Substitutions in a nanobody modelled against a UPF0033 domain

The target was a UPF0033 domain-containing protein from Piscirickettsiaceae.

Target sequence: MEHVDVSGLPCPMPLLKLKQAMARSPEEAQFELWSTDPGSCRDIPAFCAQQGMTCEELVTEQEELYAFRVCRQG

Starting nanobody, numbered sequentially along the chain: DVQLVESGGGLVQAGGSLGLSCAASGTIDDDAYRGWYRQAPGKQREMVATSLVGIPDKYADSAKGRFTISRDNAKNTVYLQMNSLKPEDTAVYYCNYIYFDESGGYANYWGQGTQVTVSS

Computed backbone of the complex, before any changes:
């Protein structure tokens, strides 16, 4: 599983950074993304749905920190 | 190196329509973020519409239902169709392309802007 920390980055950077990580690591099936942009709560699930990937929003200890587990369709 | 050229701006009466286009001179990945922004005199630049493969197009509340962003990846061009124009739409309109390179950096390109003036 690869970690992608995009805390502090605004739209569209969280999604762009996730796409970059997935392209650089084609063998990796799981990614965990951390974002402080509330738009990620819409963008990341939407991207996963359109790509046929799973997306689970994870509980964090910080109210403005959003975390997602993204899995490629195998 | 990439250069962006906007076109289609001009003077139009309220209620009218304009189509803007923004062509990139180089080759850019189909996955590139493409956006339209505008800046009216004395105001901050604001997002109008954005297109990114993998998510739905986004619009500012002031543009929803009146403006449509579209893209032609074969021509490296992004379009903004503006209908039912209002005087408050008067601004310089800029296109923006962002993509990430393989080295972990990113490229962020802006056009020179095209003036849209809506008379009442």
């Amino acid at each position: 599983m690869e970690h992608v920390d995009v805390s502090g980055l605004p739209c569209p950077m969280p999604l762009l950074k996730l796409k970059q990580a997935m392209a650089r690591s084609p063998e990796e099936a799981q990614f965990e993304l951390w974002s402080t942009d509330p738009g990620s709560c819409r963008d990341i699930p939407a991207f996963c749905a359109q790509q046929g990937m799973t997306c689970e929003e994870l509980v964090t200890e910080q109210e403005e920190l959003y975390a997602f587990r993204v899995c490629r369709q195998g | 190196d990439v250069q962006l050229v906007e076109s289609g701006g001009g003077l139009v009466q309220a209620g009218g329509s304009l189509g803007l286009s923004c062509a990139a001179s180089g080759t850019i990945d189909d996955d590139a973020y493409r956006g339209w922004y505008r800046q009216a005199p004395g105001k901050q630049r604001e997002m109008v519409a954005t297109s990114l493969v993998g998510i739905p197009d986004k619009y500012a509340d002031s543009a929803k239902g009146r403006f449509t962003i579209s893209r032609d990846n074969a021509k490296n061009t992004v379009y903004l169709q503006m209908n039912s124009l209002k005087p408050e739409d008067t601004a310089v309109y800029y296109c923006n392309y962002i993509y990430f390179d393989e080295s972990g950096g990113y490229a962020n390109y802006w056009g020179q802007g095209t003036q849209v003036t809506v008379s009442s």

All structures and binding effects described here were predicted by computation, and none was measured in an experiment.

The first design combined Y33L in CDR1 with I55F in CDR2, and the result was a predicted loss. The starting nanobody had no reliable placement on the target, and neither did this variant. One aromatic ring had been removed and another added, but without a trustworthy interface neither change could be blamed. The starting sequence remained the working design.

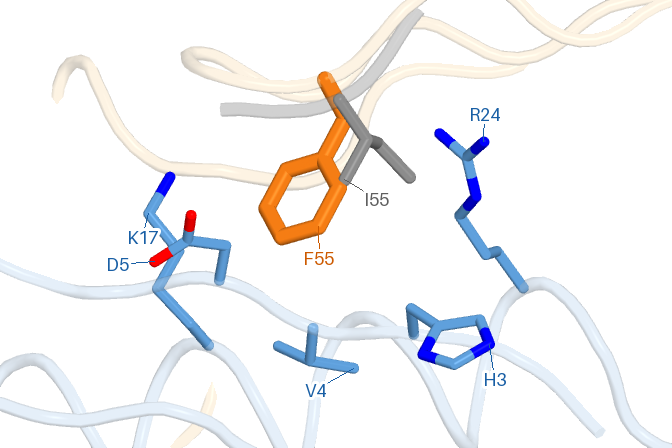
I55F, with the old binder laid onto the new pose, and target His3, Val4, Asp5, Lys17 and Arg24; in close-ups the old side chain is gray, the new one orange and target residues blue. Dashes in these pictures mark polar contacts in a single prediction; the discussion ignores those that don't recur across predictions.

The second design carried P56T in CDR2, which was expected to hurt binding. Replacing proline frees the backbone and may have loosened the loop, but the docking remained uncertain, so there were no contacts to test that idea against. Pro56 stayed.

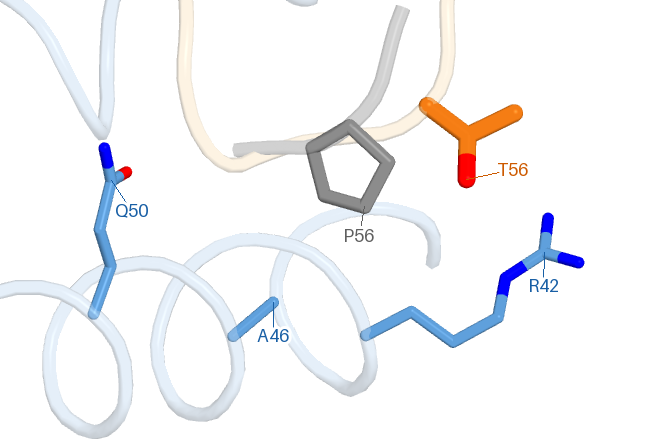
P56T, shown with target Arg42, Ala46 and Gln50.

Pairing V53P in CDR2 with N108S in CDR3 made no appreciable predicted difference. Neither the more constrained backbone nor the shorter polar side chain came with a settled binding mode, and the pair was dropped.

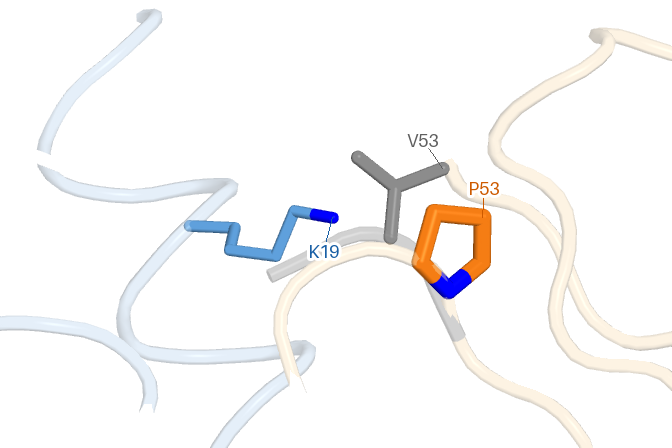
V53P, shown with target Lys19.

V53A on its own was also neutral in the prediction. The nanobody still lacked a dependable position on the target, so this said little about what residue 53 would need in a formed interface. Valine was retained.

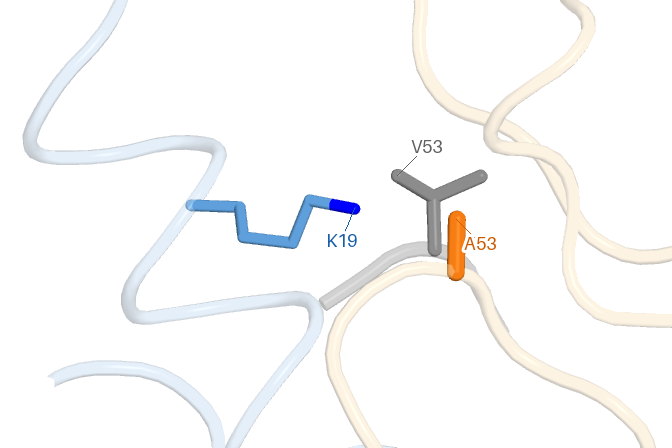
V53A, shown with target Lys19.

The fifth design introduced F100I in CDR3 and gave a predicted gain. A credible complex now appeared, with Ile100 lying against Met13, Leu16, Lys17 and Gln20 along one face of a target helix. Methionine and leucine offer a hydrophobic surface, as do the carbon stems of lysine and glutamine. A compact aliphatic side chain probably fitted there more easily than a rigid ring, although phenylalanine had given no reliable structure for comparison. This became the working design.

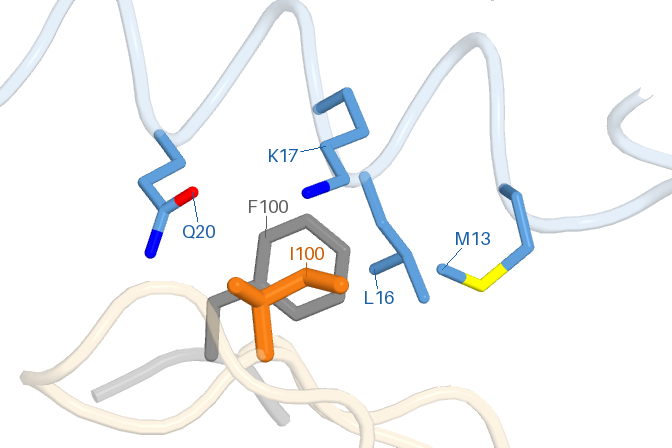
F100I, shown with target Met13, Leu16, Lys17 and Gln20.

Next came Y106M, also in CDR3, and the predicted effect was positive. Tyr106 had packed only against target Met13, whereas methionine reached Leu16 and Gln20 as well, plausibly because its flexible chain could follow the helix surface. The rest of the interface shifted too. Binder Tyr33 met target Leu16, binder Lys58 met Cys11, and the backbone of binder Gly104 formed a hydrogen bond to Gln20. In CDR2, Val53 lost a backbone hydrogen bond to target Lys19, and Ile55 lost both its packing against Ala46 and a backbone hydrogen bond to Gln50. The benefit may therefore have come from a reseating of the whole nanobody. Met106 was carried forward.

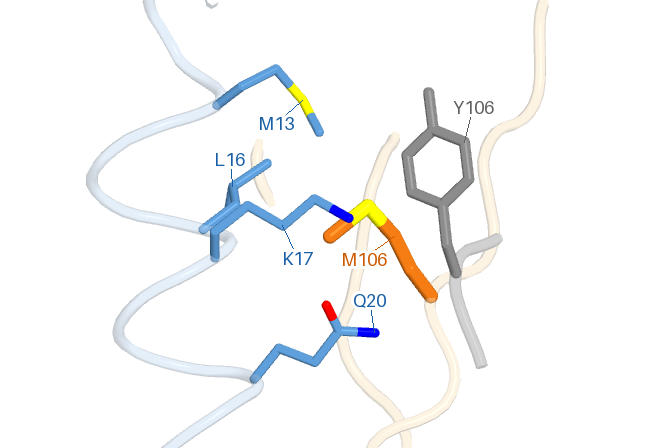
Y106M, with the old binder laid onto the new pose, and target Met13, Leu16, Lys17 and Gln20.

With K58R in CDR2, predicted binding was essentially unchanged. Lys58 had rested against target Cys11 and formed a salt bridge with Asp43. Arginine preserved the first contact but not the second, despite carrying the same charge. That the bridge could go at no evident cost suggested that it contributed little, as is common for ion pairs exposed to water. The working design kept lysine.

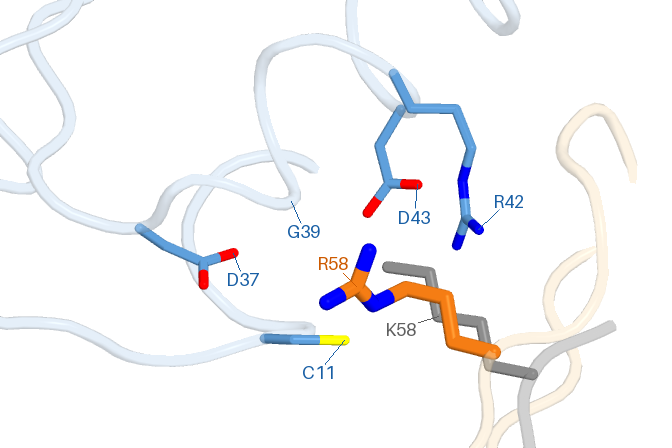
K58R, shown with target Cys11, Asp37, Gly39, Arg42 and Asp43.

The eighth design tried S103N in CDR3, with a neutral predicted effect. Serine and asparagine both only grazed target Arg24, so the position seemed too peripheral for this exchange of small polar groups to matter. Elsewhere, binder Ile55 regained target Ala46 while binder Lys58 slipped off Cys11. The substitution was not kept.

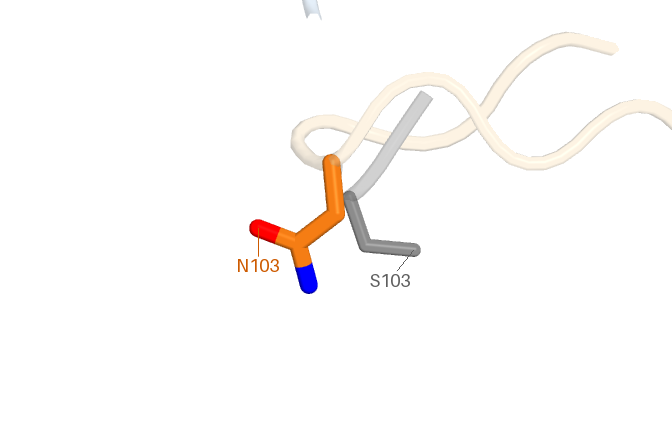
S103N, with no target residue near enough to be drawn.

M106L brought neither a predicted gain nor a loss. Leucine held on to target Gln20 but exchanged Met13 and Leu16 for Lys17, and binder Ile55 again picked up Ala46. Since both methionine and leucine served where tyrosine had done less well, position 106 appeared to prefer an aliphatic side chain without demanding one exact shape. Methionine stayed.

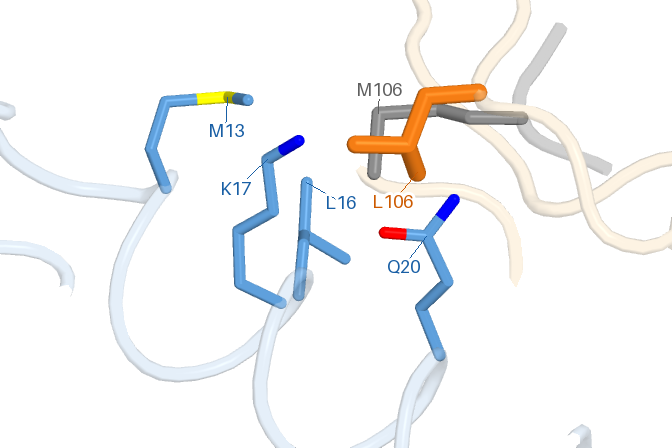
M106L, shown with target Met13, Leu16, Lys17 and Gln20.

The tenth design made the CDR2 substitution L52I, which left the prediction about where it had been. Leu52 had covered target Leu15 and Leu16, while isoleucine, which branches closer to the backbone, reached only Leu15. The return of binder Ile55 to target Ala46 may have offset that loss. The working design was unchanged.

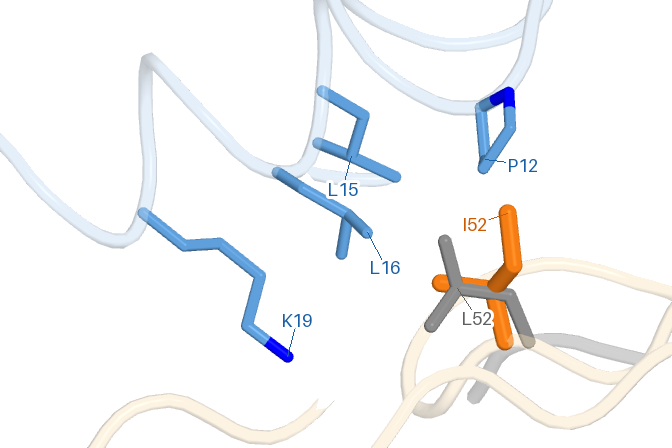
L52I, shown with target Pro12, Leu15, Leu16 and Lys19.

L52F and I100V were then introduced together, and the pair was expected to help. Phe52 retained target Leu15 and Leu16 and extended to Pro12 and Lys19, a broad, largely nonpolar patch well suited to an aromatic ring. By this stage Ile100 sat against target Lys19 and Gln20, and valine kept both contacts with one carbon fewer. Binder Ile55 gained Ala46, and binder Tyr33 lost Leu16. The wider coverage by phenylalanine was an attractive explanation, but the smaller valine could also have relieved crowding, and this design did not separate the two. Both entered the working design.

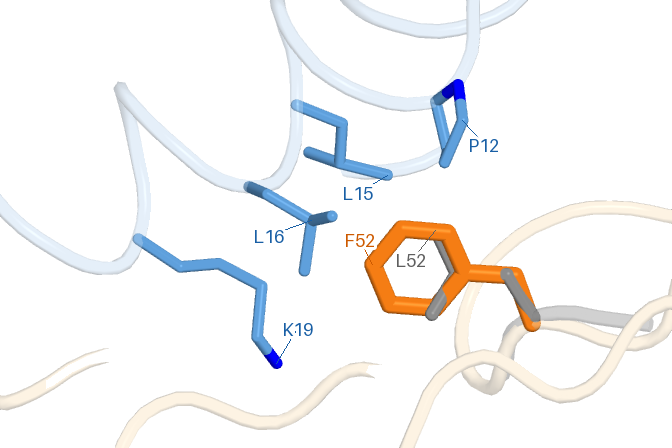
L52F, shown with target Pro12, Leu15, Leu16 and Lys19.

For V100L, the predicted effect was negative. Leucine packed against the same target Lys19 and Gln20 as valine, so the contacts alone did not explain the result. Its extra length and different branching may have been awkward so close to the helix. Val100 was retained.

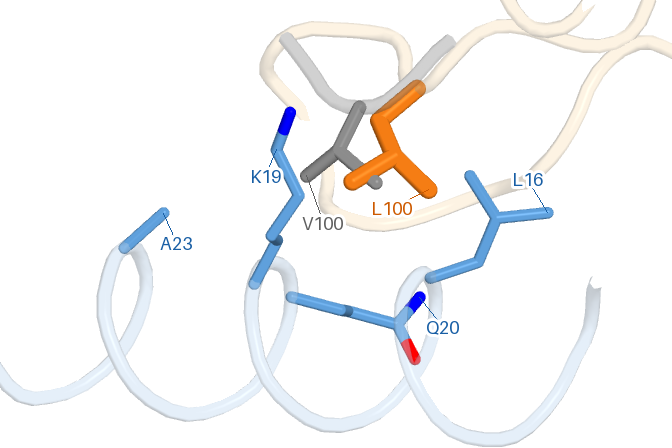
V100L, shown with target Leu16, Lys19, Gln20 and Ala23.

The thirteenth design joined G54R in CDR2 to E102K in CDR3, for a predicted loss. Gly54 had lain just within reach of target Ala46, Phe47 and Gln50, and arginine packed against Gln50 alone. Residue 102 only brushed target Ala23, whether glutamate or lysine. Meanwhile binder Phe52 came away from Pro12 and binder Ile55 from Leu15. A bulky replacement for glycine may have displaced CDR2, or the charge reversal may have been unwelcome near target Lys19 and Arg24. The two effects could not be disentangled, and both substitutions were discarded.

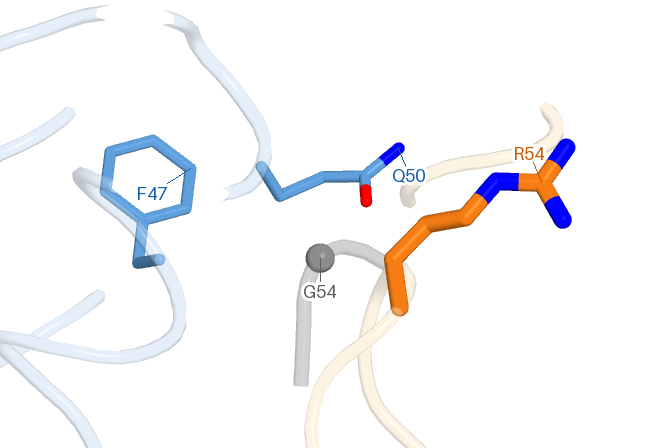
G54R, shown with target Phe47 and Gln50.

Combining V53S in CDR2 with I98M in CDR3 had little predicted effect. Residue 53 traded a marginal contact with target Phe47 for an equally marginal one with Gln50. Met98 kept the packing that isoleucine had made against target Leu16 and added Met13. Either both changes were minor or they cancelled, and a wider spread of contacts did not in itself bring an advantage. Neither was adopted.

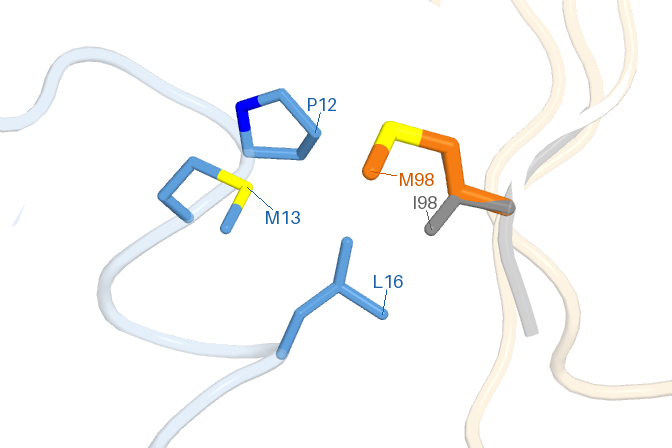
I98M, shown with target Pro12, Met13 and Leu16.

The fifteenth design contained P56L in CDR2 and G104R in CDR3, which together produced a predicted gain. Pro56 had scarcely reached target Ala46, whereas leucine packed against Asp43. Arg104 preserved the backbone hydrogen bonds that glycine had made to target Gln20 and Arg24, and added a hydrogen bond to the backbone of Ala23 along with packing against Ala23 and Arg24. Arginine can lay its long stem on a surface while donating hydrogen bonds from its tip, which may explain why it was accommodated beside another arginine. CDR2 also rearranged: Val53 settled onto target Leu15, Lys19 and Phe47, as Ile55 withdrew from Leu15, Asp43 and Phe47. Neither substitution had been tried alone, so the credit belonged to the pair, and this became the working design.

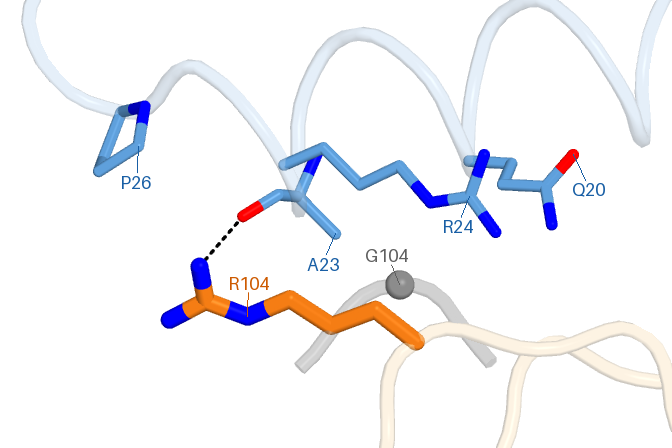
G104R, shown with target Gln20, Ala23, Arg24 and Pro26.

The sixteenth design, V100I, gave a large predicted loss. Isoleucine kept target Gln20 but lost Lys19, and the disturbance spread to CDR2. Binder Phe52 left Pro12 and Val53 left Leu15 and Lys19, although Ile55 recovered Asp43. Isoleucine had earlier been an improvement on phenylalanine at this position, but that was before the changes at binder positions 52, 56, 104 and 106. In the remodelled interface, one extra carbon was apparently enough to unseat the neighboring loop. Valine stayed.

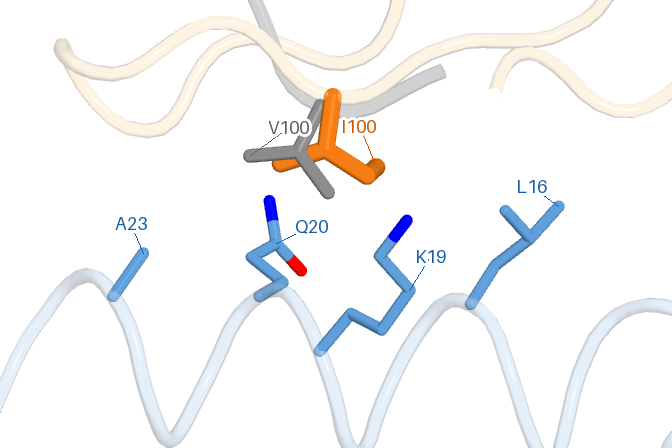
V100I, shown with target Leu16, Lys19, Gln20 and Ala23.

The best design overall was therefore the fifteenth, which differed from the start by L52F, P56L, F100V, G104R and Y106M. It represented a large predicted gain over the starting nanobody, and its interface was modelled with confidence.

Final sequence: DVQLVESGGGLVQAGGSLGLSCAASGTIDDDAYRGWYRQAPGKQREMVATSFVGILDKYADSAKGRFTISRDNAKNTVYLQMNSLKPEDTAVYYCNYIYVDESRGMANYWGQGTQVTVSS

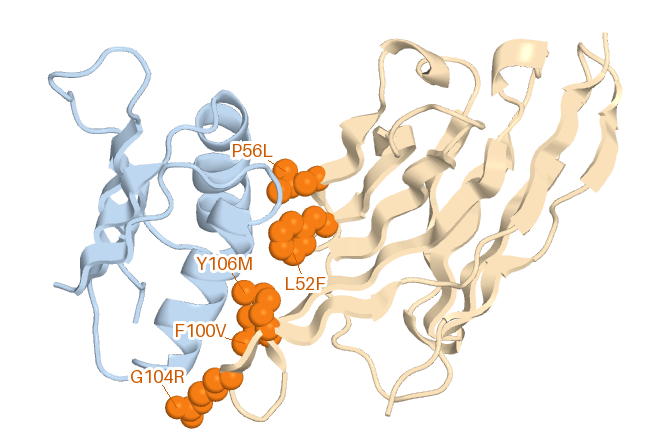
The whole final complex, with the target in pale blue, the binder in pale orange and the side chains that differ from the start as orange spheres.

Taken together, the predictions favored hydrophobic coverage of the target helix running from Met13 to Arg24. That meant an aromatic ring at binder position 52 over Pro12, Leu15, Leu16 and Lys19, with Val53 beside it on Leu15, Lys19 and Phe47. In CDR3 it meant aliphatic side chains: isoleucine at 98 against Leu16, methionine or leucine at 106, and the small valine at 100 against Lys19 and Gln20. Arg104, hydrogen bonded at the end of that helix, and Leu56, on Asp43 of the other contacted helix, were favored as a pair.

Around this core, binder Tyr33 covered target Pro12, Ile55 lay on Ala46 and Gln50, and Val53 and Asp57 made backbone hydrogen bonds to Gln50 and Arg42, respectively. Salt bridges joined binder Asp31 to target Lys19 and binder Lys58 to Asp43, though the first was never varied and the second seemed dispensable. The predictions argued against the original aromatic residues at 100 and 106, against the combination of Arg54 and Lys102, and most clearly against enlarging Val100 once the surrounding interface had closed in.